# Recognition of the tryptophan patch of McrB

A tryptophan, the second of an adjacent pair, marked the binding site on the bacterial mitomycin resistance protein McrB. Such a residue offers a broad aromatic face for a partner to lie against. Here it shared the site with a cysteine, aspartates and lysines.

The target sequence was: MKQQLSDLKNVGKATLQDLHVLGITRVQQLRQQNPDYLYQKLQKVTGSKQDPCVWDVFAAIIHQAQTGQALPWWHFSKLRKNLKSGDRTMLPDLLKECTGPQP

The starting design, a helical minibinder of 67 residues, was: QSDKEIDEIFDNLKDNYKEQLKNLPYYAVKVSYLERSFARRKMAAKEGYSIDEALKEAFEIFIDLLQ

Backbone model:
Amino acid sequence: MKQQLSDLKNVGKATLQDLHVLGITRVQQLRQQNPDYLYQKLQKVTGSKQDPCVWDVFAAIIHQAQTGQALPWWHFSKLRKNLKSGDRTMLPDLLKECTGPQP
Amino acid sequence: QSDKEIDEIFDNLKDNYKEQLKNLPYYAVKVSYLERSFARRKMAAKEGYSIDEALKEAFEIFIDLLQ
């Protein structure tokens, strides 16, 4: 495996530290993760409320680990905000938009 | 919006919000949160994220910290 966590888009020093706190040290571990789970666990482990954009970063890097597509985290902010507007069942459909049609 | 203009907008607003938090409980923790939140949005704005949306989010974070 040649790809490291720090090679992912959106992963700087702060995000790398968050991932290490969560026990994530390899990109393959992200492929099986859920951004809601990581976000909630980070708040629990640190005892600190986290910026909602941390969820967006997790969603973006999980997507990149799964598909190879590197998207800026604020692309996922729109998805999170749409879910907040009331339809919790739409997440899979909205993620289809984020994976993009054939590039 | 040039990178310099973005820096000025976000840094001035951040400093204003920090002053309003100064006498509240947990000031150091709140400032740390605010600074990280602003840094993320300032960088995003330089990379093409909507400045208006970033400023709106920064305000919402500030309002949460006032409570």

All structures and outcomes here were computed predictions, with no affinity measurements behind them.

In the starting model, the binder's A44, E47 and Y49 gathered around that tryptophan, target W74, with A44 also touching W73. Along binder helix 2, Y33, S37 and R41 engaged target D51, while R40 and R41 lay against target C53. From helix 3, E57 and D64 formed salt bridges with target K81 and K49, respectively. A script chose the mutations, all in the binder, and applied each set to the best design so far, called the incumbent.

## Helix 2 and its flanking loops

The mutant K4A+R40M was superior to the starting design by the score and became the incumbent. Binder R40 had rested on target C53 alone, whereas M40 reached both C53 and W73. A flexible, uncharged methionine plausibly suited this sulfur and aromatic surface better than arginine did. Position 4, in helix 1, had no lasting target contact in either form, although its contribution could not be separated.

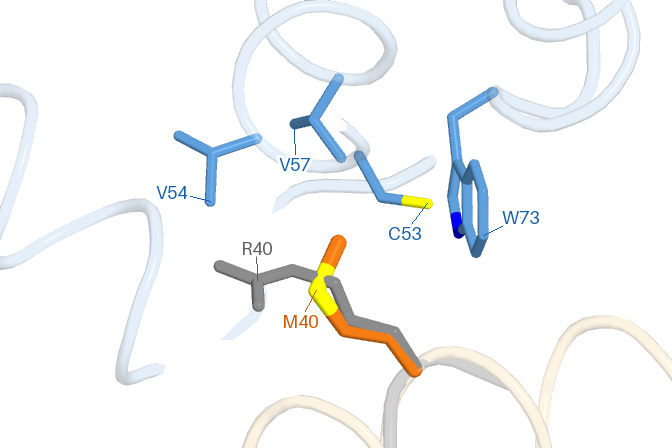
R40M beside target C53, V54, V57 and W73, with the old binder laid onto the new pose, the old side chain gray, the new one orange and target residues blue. In every panel, a dashed line is a polar contact in that particular model; the discussion ignores those that don't recur across predictions.

Y26R+G48A was inferior by the score and was dropped. Neither tyrosine nor arginine at binder position 26 held a steady contact. In the other loop, G48 had grazed target W74, and A48 lost that touch as the pose shifted. Glycine permits backbone turns that alanine resists, so loop strain was one possible cause.

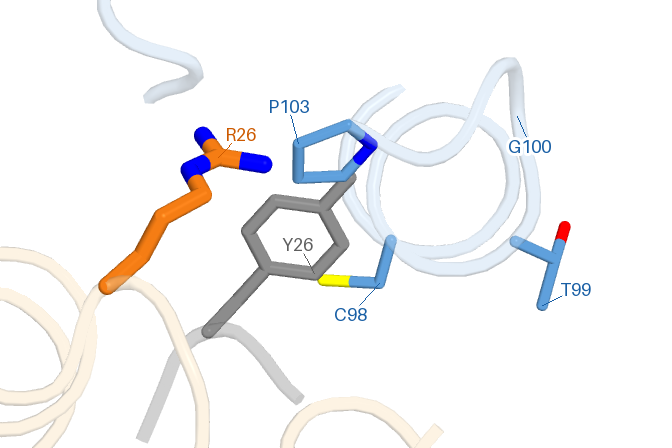
Y26R with target C98, T99, G100 and P103.

With M40F+R41I, the design was far inferior by the score. The incumbent's M40 had covered target C53 and W73, and its R41 had paired with target D51, but the mutant could not be placed reliably. A rigid ring may have fitted poorly, the missing positive charge may have mattered, or both.

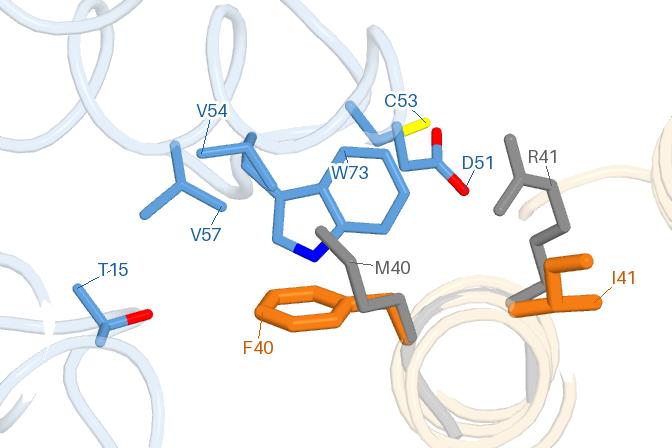
M40F+R41I laid onto the earlier pose, near target D51, C53 and W73.

E47M+Y49R proved far inferior to the incumbent, which stayed in place. In that incumbent, binder E47 formed a salt bridge with target K9, and binder Y49 lay against target W74. No dependable binding geometry emerged for the mutant. It had given up an acid and an aromatic ring while adding positive charge near several target lysines, any of which might have hurt.

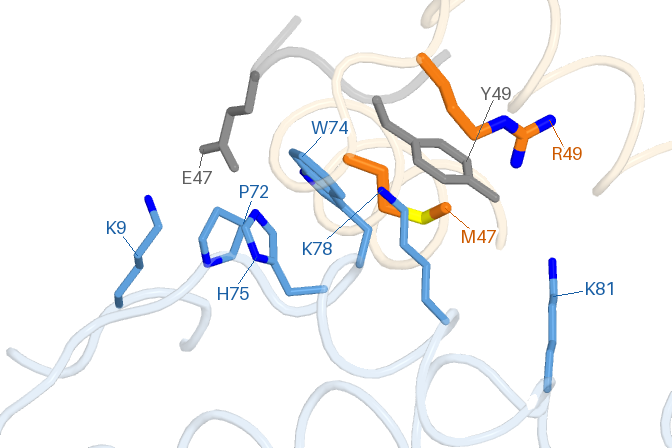
E47M+Y49R laid onto the earlier pose, among target K9, W74, K78 and K81.

## The polar edges around target K81 and K49

The score left Y26A+E57D about level with the incumbent, and the pair was not kept. Binder position 26 again had no steady partner, and the shorter D57 preserved the salt bridge to target K81. The pose shifted, adding hydrogen bonds from binder Y33 to the target Q50 backbone and from binder Y49 to target K81, along with packing of binder R41 on target C53. Loss of the bridge from binder E47 to target K9 may have offset these gains.

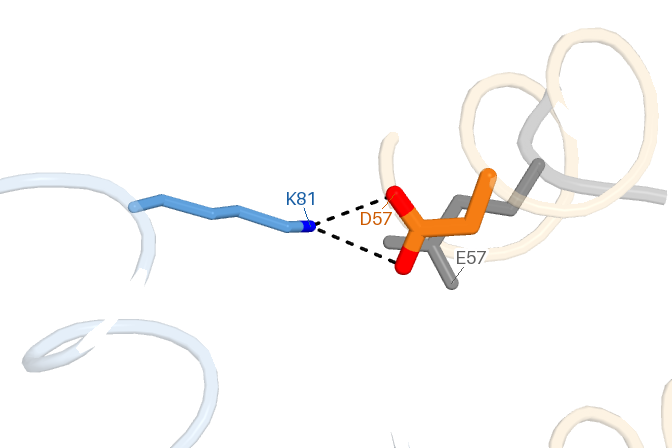
E57D beside target K81.

Y33K+F62H was superior by the score, and both mutations were carried forward. Binder Y33 had lain across target Q50 and D51 and hydrogen-bonded to the D51 backbone. K33 instead bonded to target S48, while binder S37 lost its hydrogen bond to D51. Position 62 had no regular target contact before or after. Lysine may have suited this polar target loop, but the contacts did not readily explain the gain, and neither mutation could be credited alone.

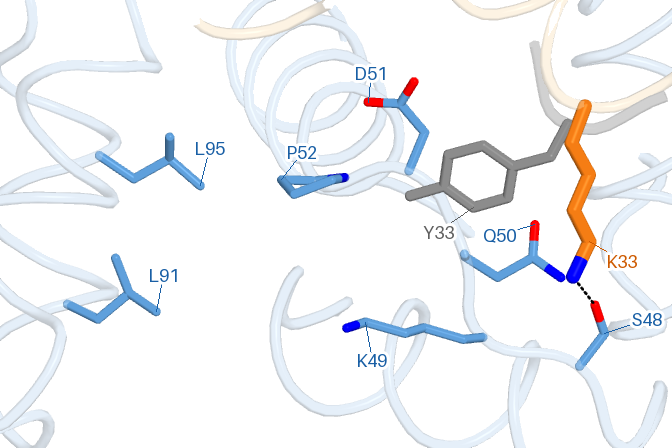
Y33K along target S48, K49, Q50, D51 and P52.

Against this new incumbent, E47M+E57D was far inferior by the score. The contacts gave little explanation: binder M47 lay on target W74 as E47 had, D57 still paired with target K81, and binder Y49 gained a hydrogen bond to that lysine. Since E57D had been tolerated in an earlier background, suspicion fell on the loss of charge at position 47, though this remained an inference.

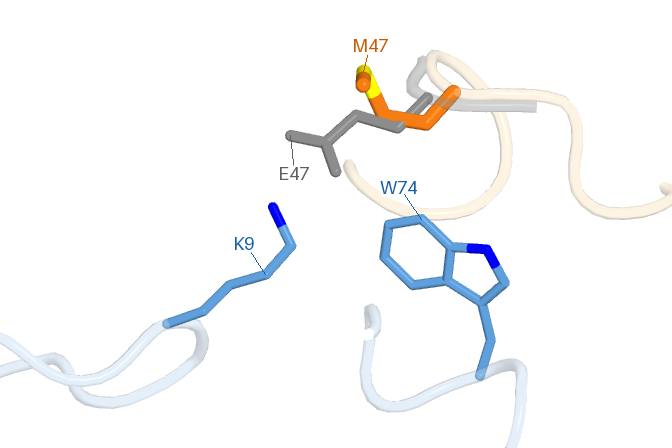
E47M with target K9 and W74.

## The central face over target C53, W73 and W74

A44I+I61K came out far inferior and was discarded. Binder A44 had nestled against both target tryptophans, and I61 had leaned on target D51. The mutant had no trustworthy pose. Branched isoleucine may have been too large for the space a methyl group had filled, while lysine at 61 replaced a nonpolar contact with a long, charged chain.

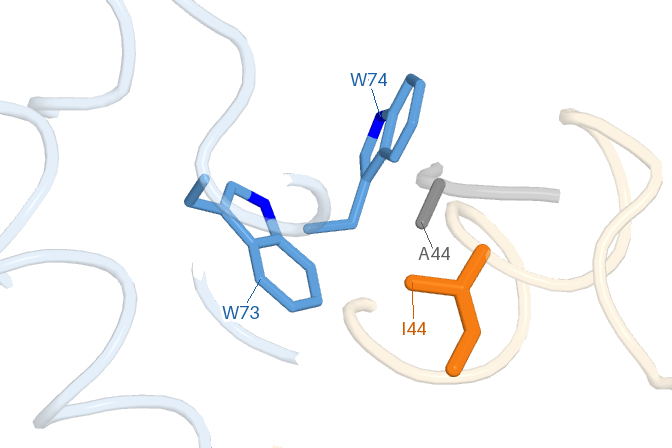
A44I beside target W73 and W74.

For K33L+E47M, the result was far inferior by the score. Binder K33 had donated a hydrogen bond to target S48, and E47 had rested on target W74, but the mutant's placement was uncertain. Leucine could not supply that side-chain bond. E47M had now appeared in three heavy losses, which suggested a role for the glutamate, although it had never been changed alone.

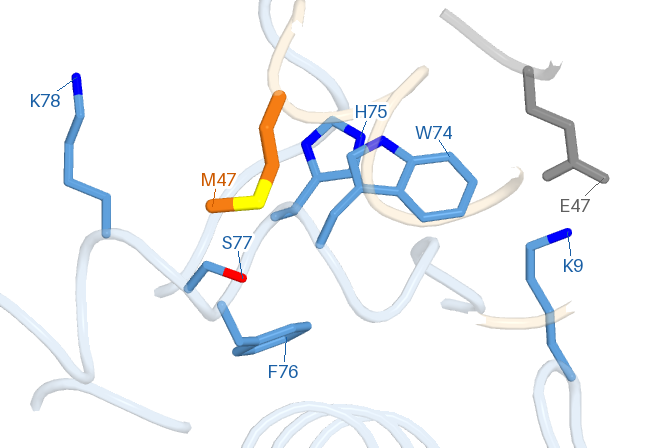
E47M laid onto the earlier pose, near target K9, W74, H75 and K78.

R36Q+M40Q was inferior to the incumbent. Binder R36 had formed a salt bridge with target D18, whereas Q36 merely lay against target A14. Q40 kept the contact with target C53 but exchanged methionine's packing on W73 for a hydrogen bond. The lost ion pair and the more polar centre were both plausible costs.

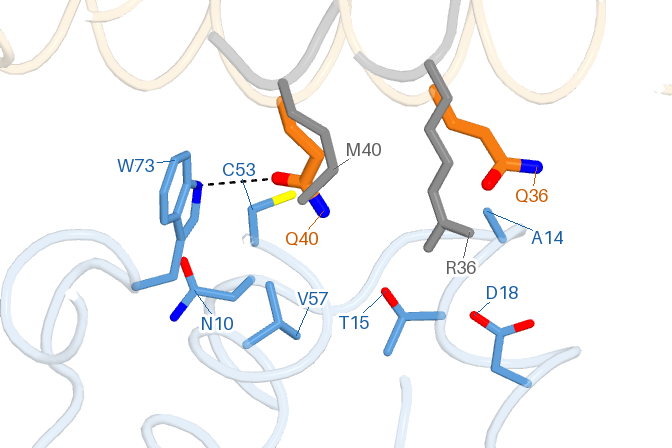
R36Q+M40Q with target A14, T15, D18, C53 and W73.

By the score, M40V+I61L was inferior as well. The shorter binder V40 touched target W73 but no longer reached C53, while L61 met target D51 much as isoleucine had. Binder R36 gained contacts with target A14 and T15, and binder D64 packed against target K49, yet these did not rescue the design. Incomplete coverage of the central patch seemed a likely cause.

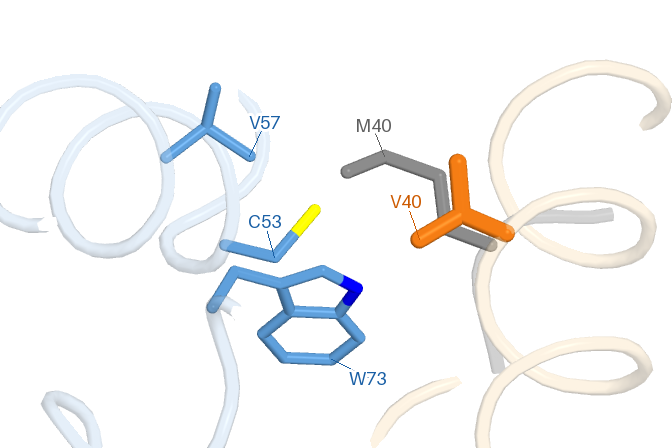
M40V beside target C53, V57 and W73.

The double aromatic mutant M40F+R41F was far inferior by the score. It yielded no credible arrangement to replace the packing of binder M40 on target C53 and W73, or the contacts of R41 with target D51 and C53. As with M40F+R41I, added bulk and lost charge came together, so their effects could not be told apart.

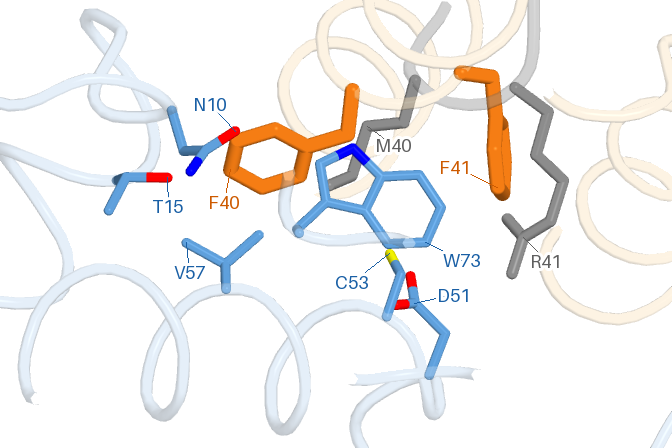
M40F+R41F with target D51, C53, V57 and W73.

## The charged rim and the target's S48 to D51 loop

R36Q+D64E was inferior by the score and was set aside. Binder E64 maintained the salt bridge that D64 had made with target K49, but Q36 lost arginine's bridge to target D18 and only brushed V54. Both mutants containing R36Q had thus lost the same ion pair and fallen behind, which supported a role for it without proving one.

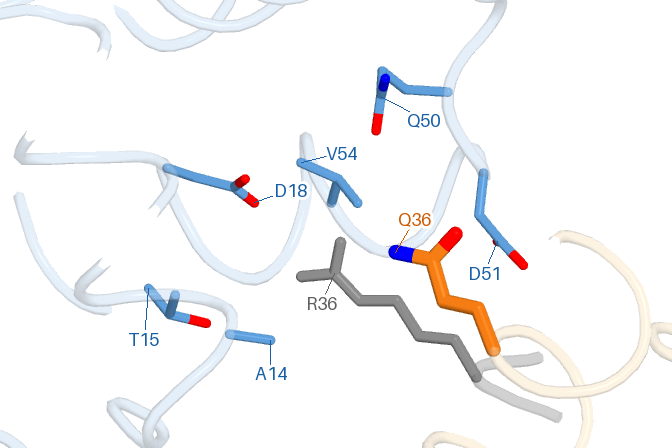
R36Q among target A14, T15, D18 and V54.

E35K+I61V proved superior by the score and took over as incumbent. Binder position 35 had no persistent target contact with either charge, and the smaller V61 still lay against target D51. The new contacts arose elsewhere: binder R36 packed against target A14 and hydrogen-bonded to T15, and binder Y49 bonded to target K81. The helices may have settled more favorably, but those contacts had also appeared in inferior mutants and could not be the whole explanation.

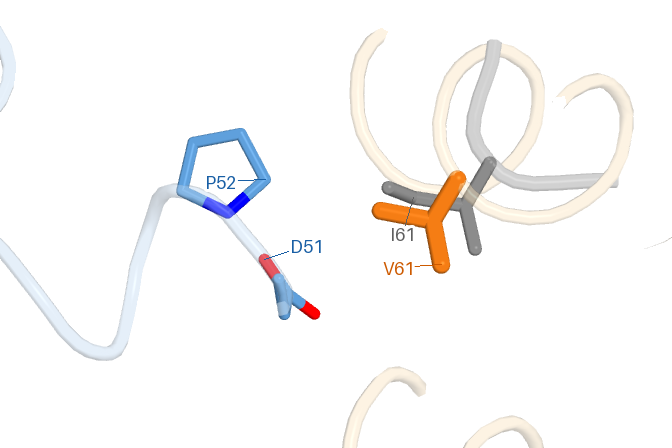
I61V beside target D51 and P52.

N12T+D64S was roughly equal to the incumbent by the score and was not adopted. Binder position 12, in helix 1, had no steady contact either way. D64 had both packed against and paired with target K49, whereas S64 scarcely reached it. That salt bridge therefore appeared dispensable in this setting, perhaps because water competes well for charges at the edge of an interface.

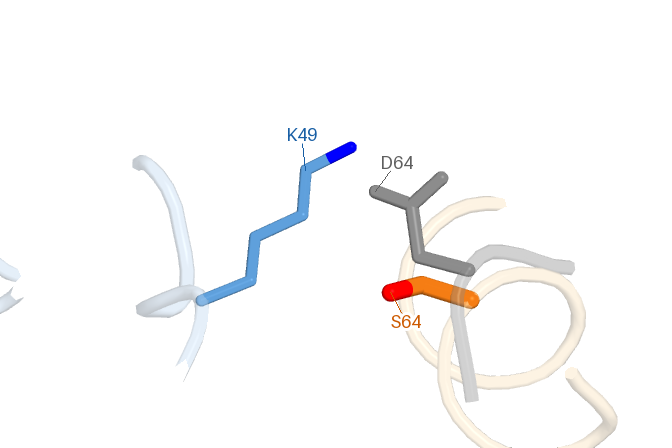
D64S beside target K49.

The score rated R41F+E53D far inferior. Binder R41 had bridged to target D51 and lain against C53, while binder E53 had paired with target K81. No reliable complex was predicted for the mutant. Every replacement of R41 had ended this way, consistent with a need for its positive charge, although each had come with a second mutation.

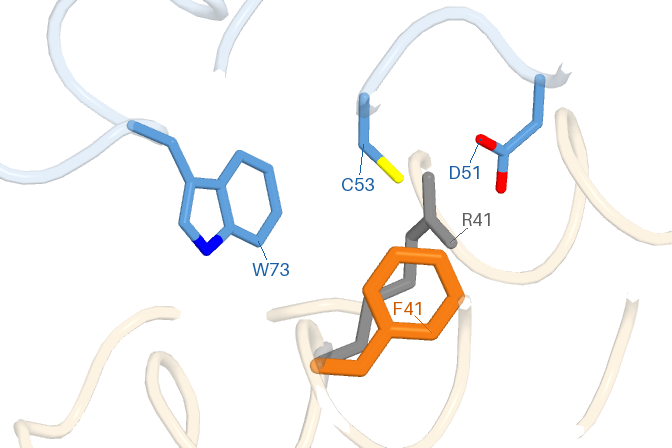
R41F with target D51, C53 and W73.

K33R+M43K was inferior by the score, leaving the incumbent unchanged. Binder K33 had hydrogen-bonded to both target S48 and the backbone of target K49. R33 kept the backbone bond and packed against K49 but lost S48, perhaps because its broad guanidinium group fitted the loop less well. Position 43 had no steady target contact, though an indirect effect of its new charge remained possible.

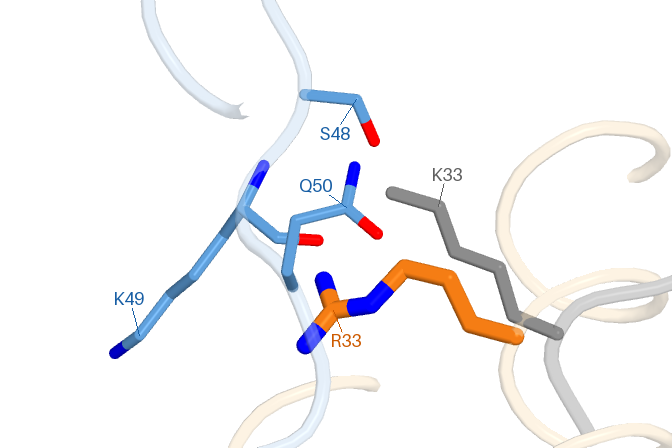
K33R beside target S48, K49 and Q50.

K33L+E57A was far inferior to the incumbent. It removed the groups through which binder K33 had bonded to target S48 and K49, and binder E57 to target K81, and the model found no convincing pose. Losing polar anchors on two sides of the site at once was a reasonable explanation.

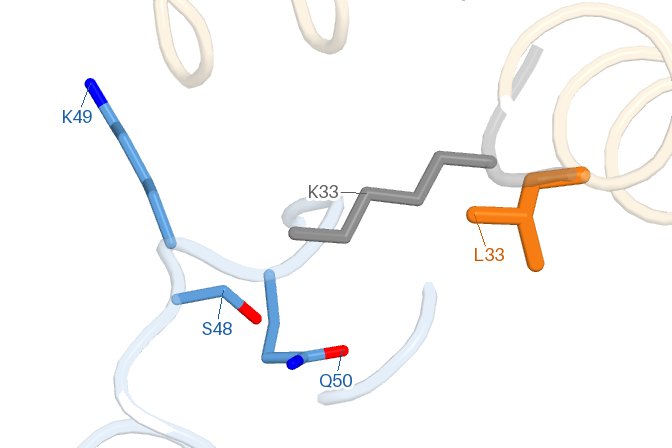
K33L laid onto the earlier pose, beside target S48, K49 and Q50.

## The interface as a whole

The best design carried K4A+Y33K+E35K+R40M+I61V+F62H. It was far superior to the start by the score, and its interface was predicted with confidence.

Its sequence was: QSDAEIDEIFDNLKDNYKEQLKNLPYYAVKVSKLKRSFAMRKMAAKEGYSIDEALKEAFEVHIDLLQ

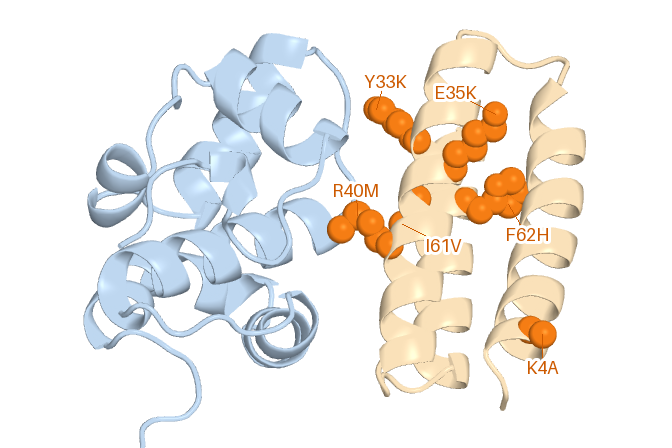
The whole final complex, with the target pale blue, the binder pale orange and the side chains that differ from the start as orange spheres.

The predictions favored a close-fitting nonpolar centre ringed by polar partners, although paired mutations left each position's share uncertain. At the centre, they favored methionine at binder position 40 to span target C53 and W73, a small alanine at 44 against the two tryptophans, and binder E47 and Y49 against target W74. Around it, they favored binder R41 for target D51, R36 for target D18, K33 for target S48 and the K49 backbone, and acids at binder positions 53 and 57 for target K81. A compact valine served at binder position 61, while the acid at 64 appeared optional. The changes to avoid, by these predictions, were an aromatic, short or polar replacement for binder M40, added bulk at 44 together with charge at 61, and removal of the binder's charges at 33, 36, 41, 47 or 57.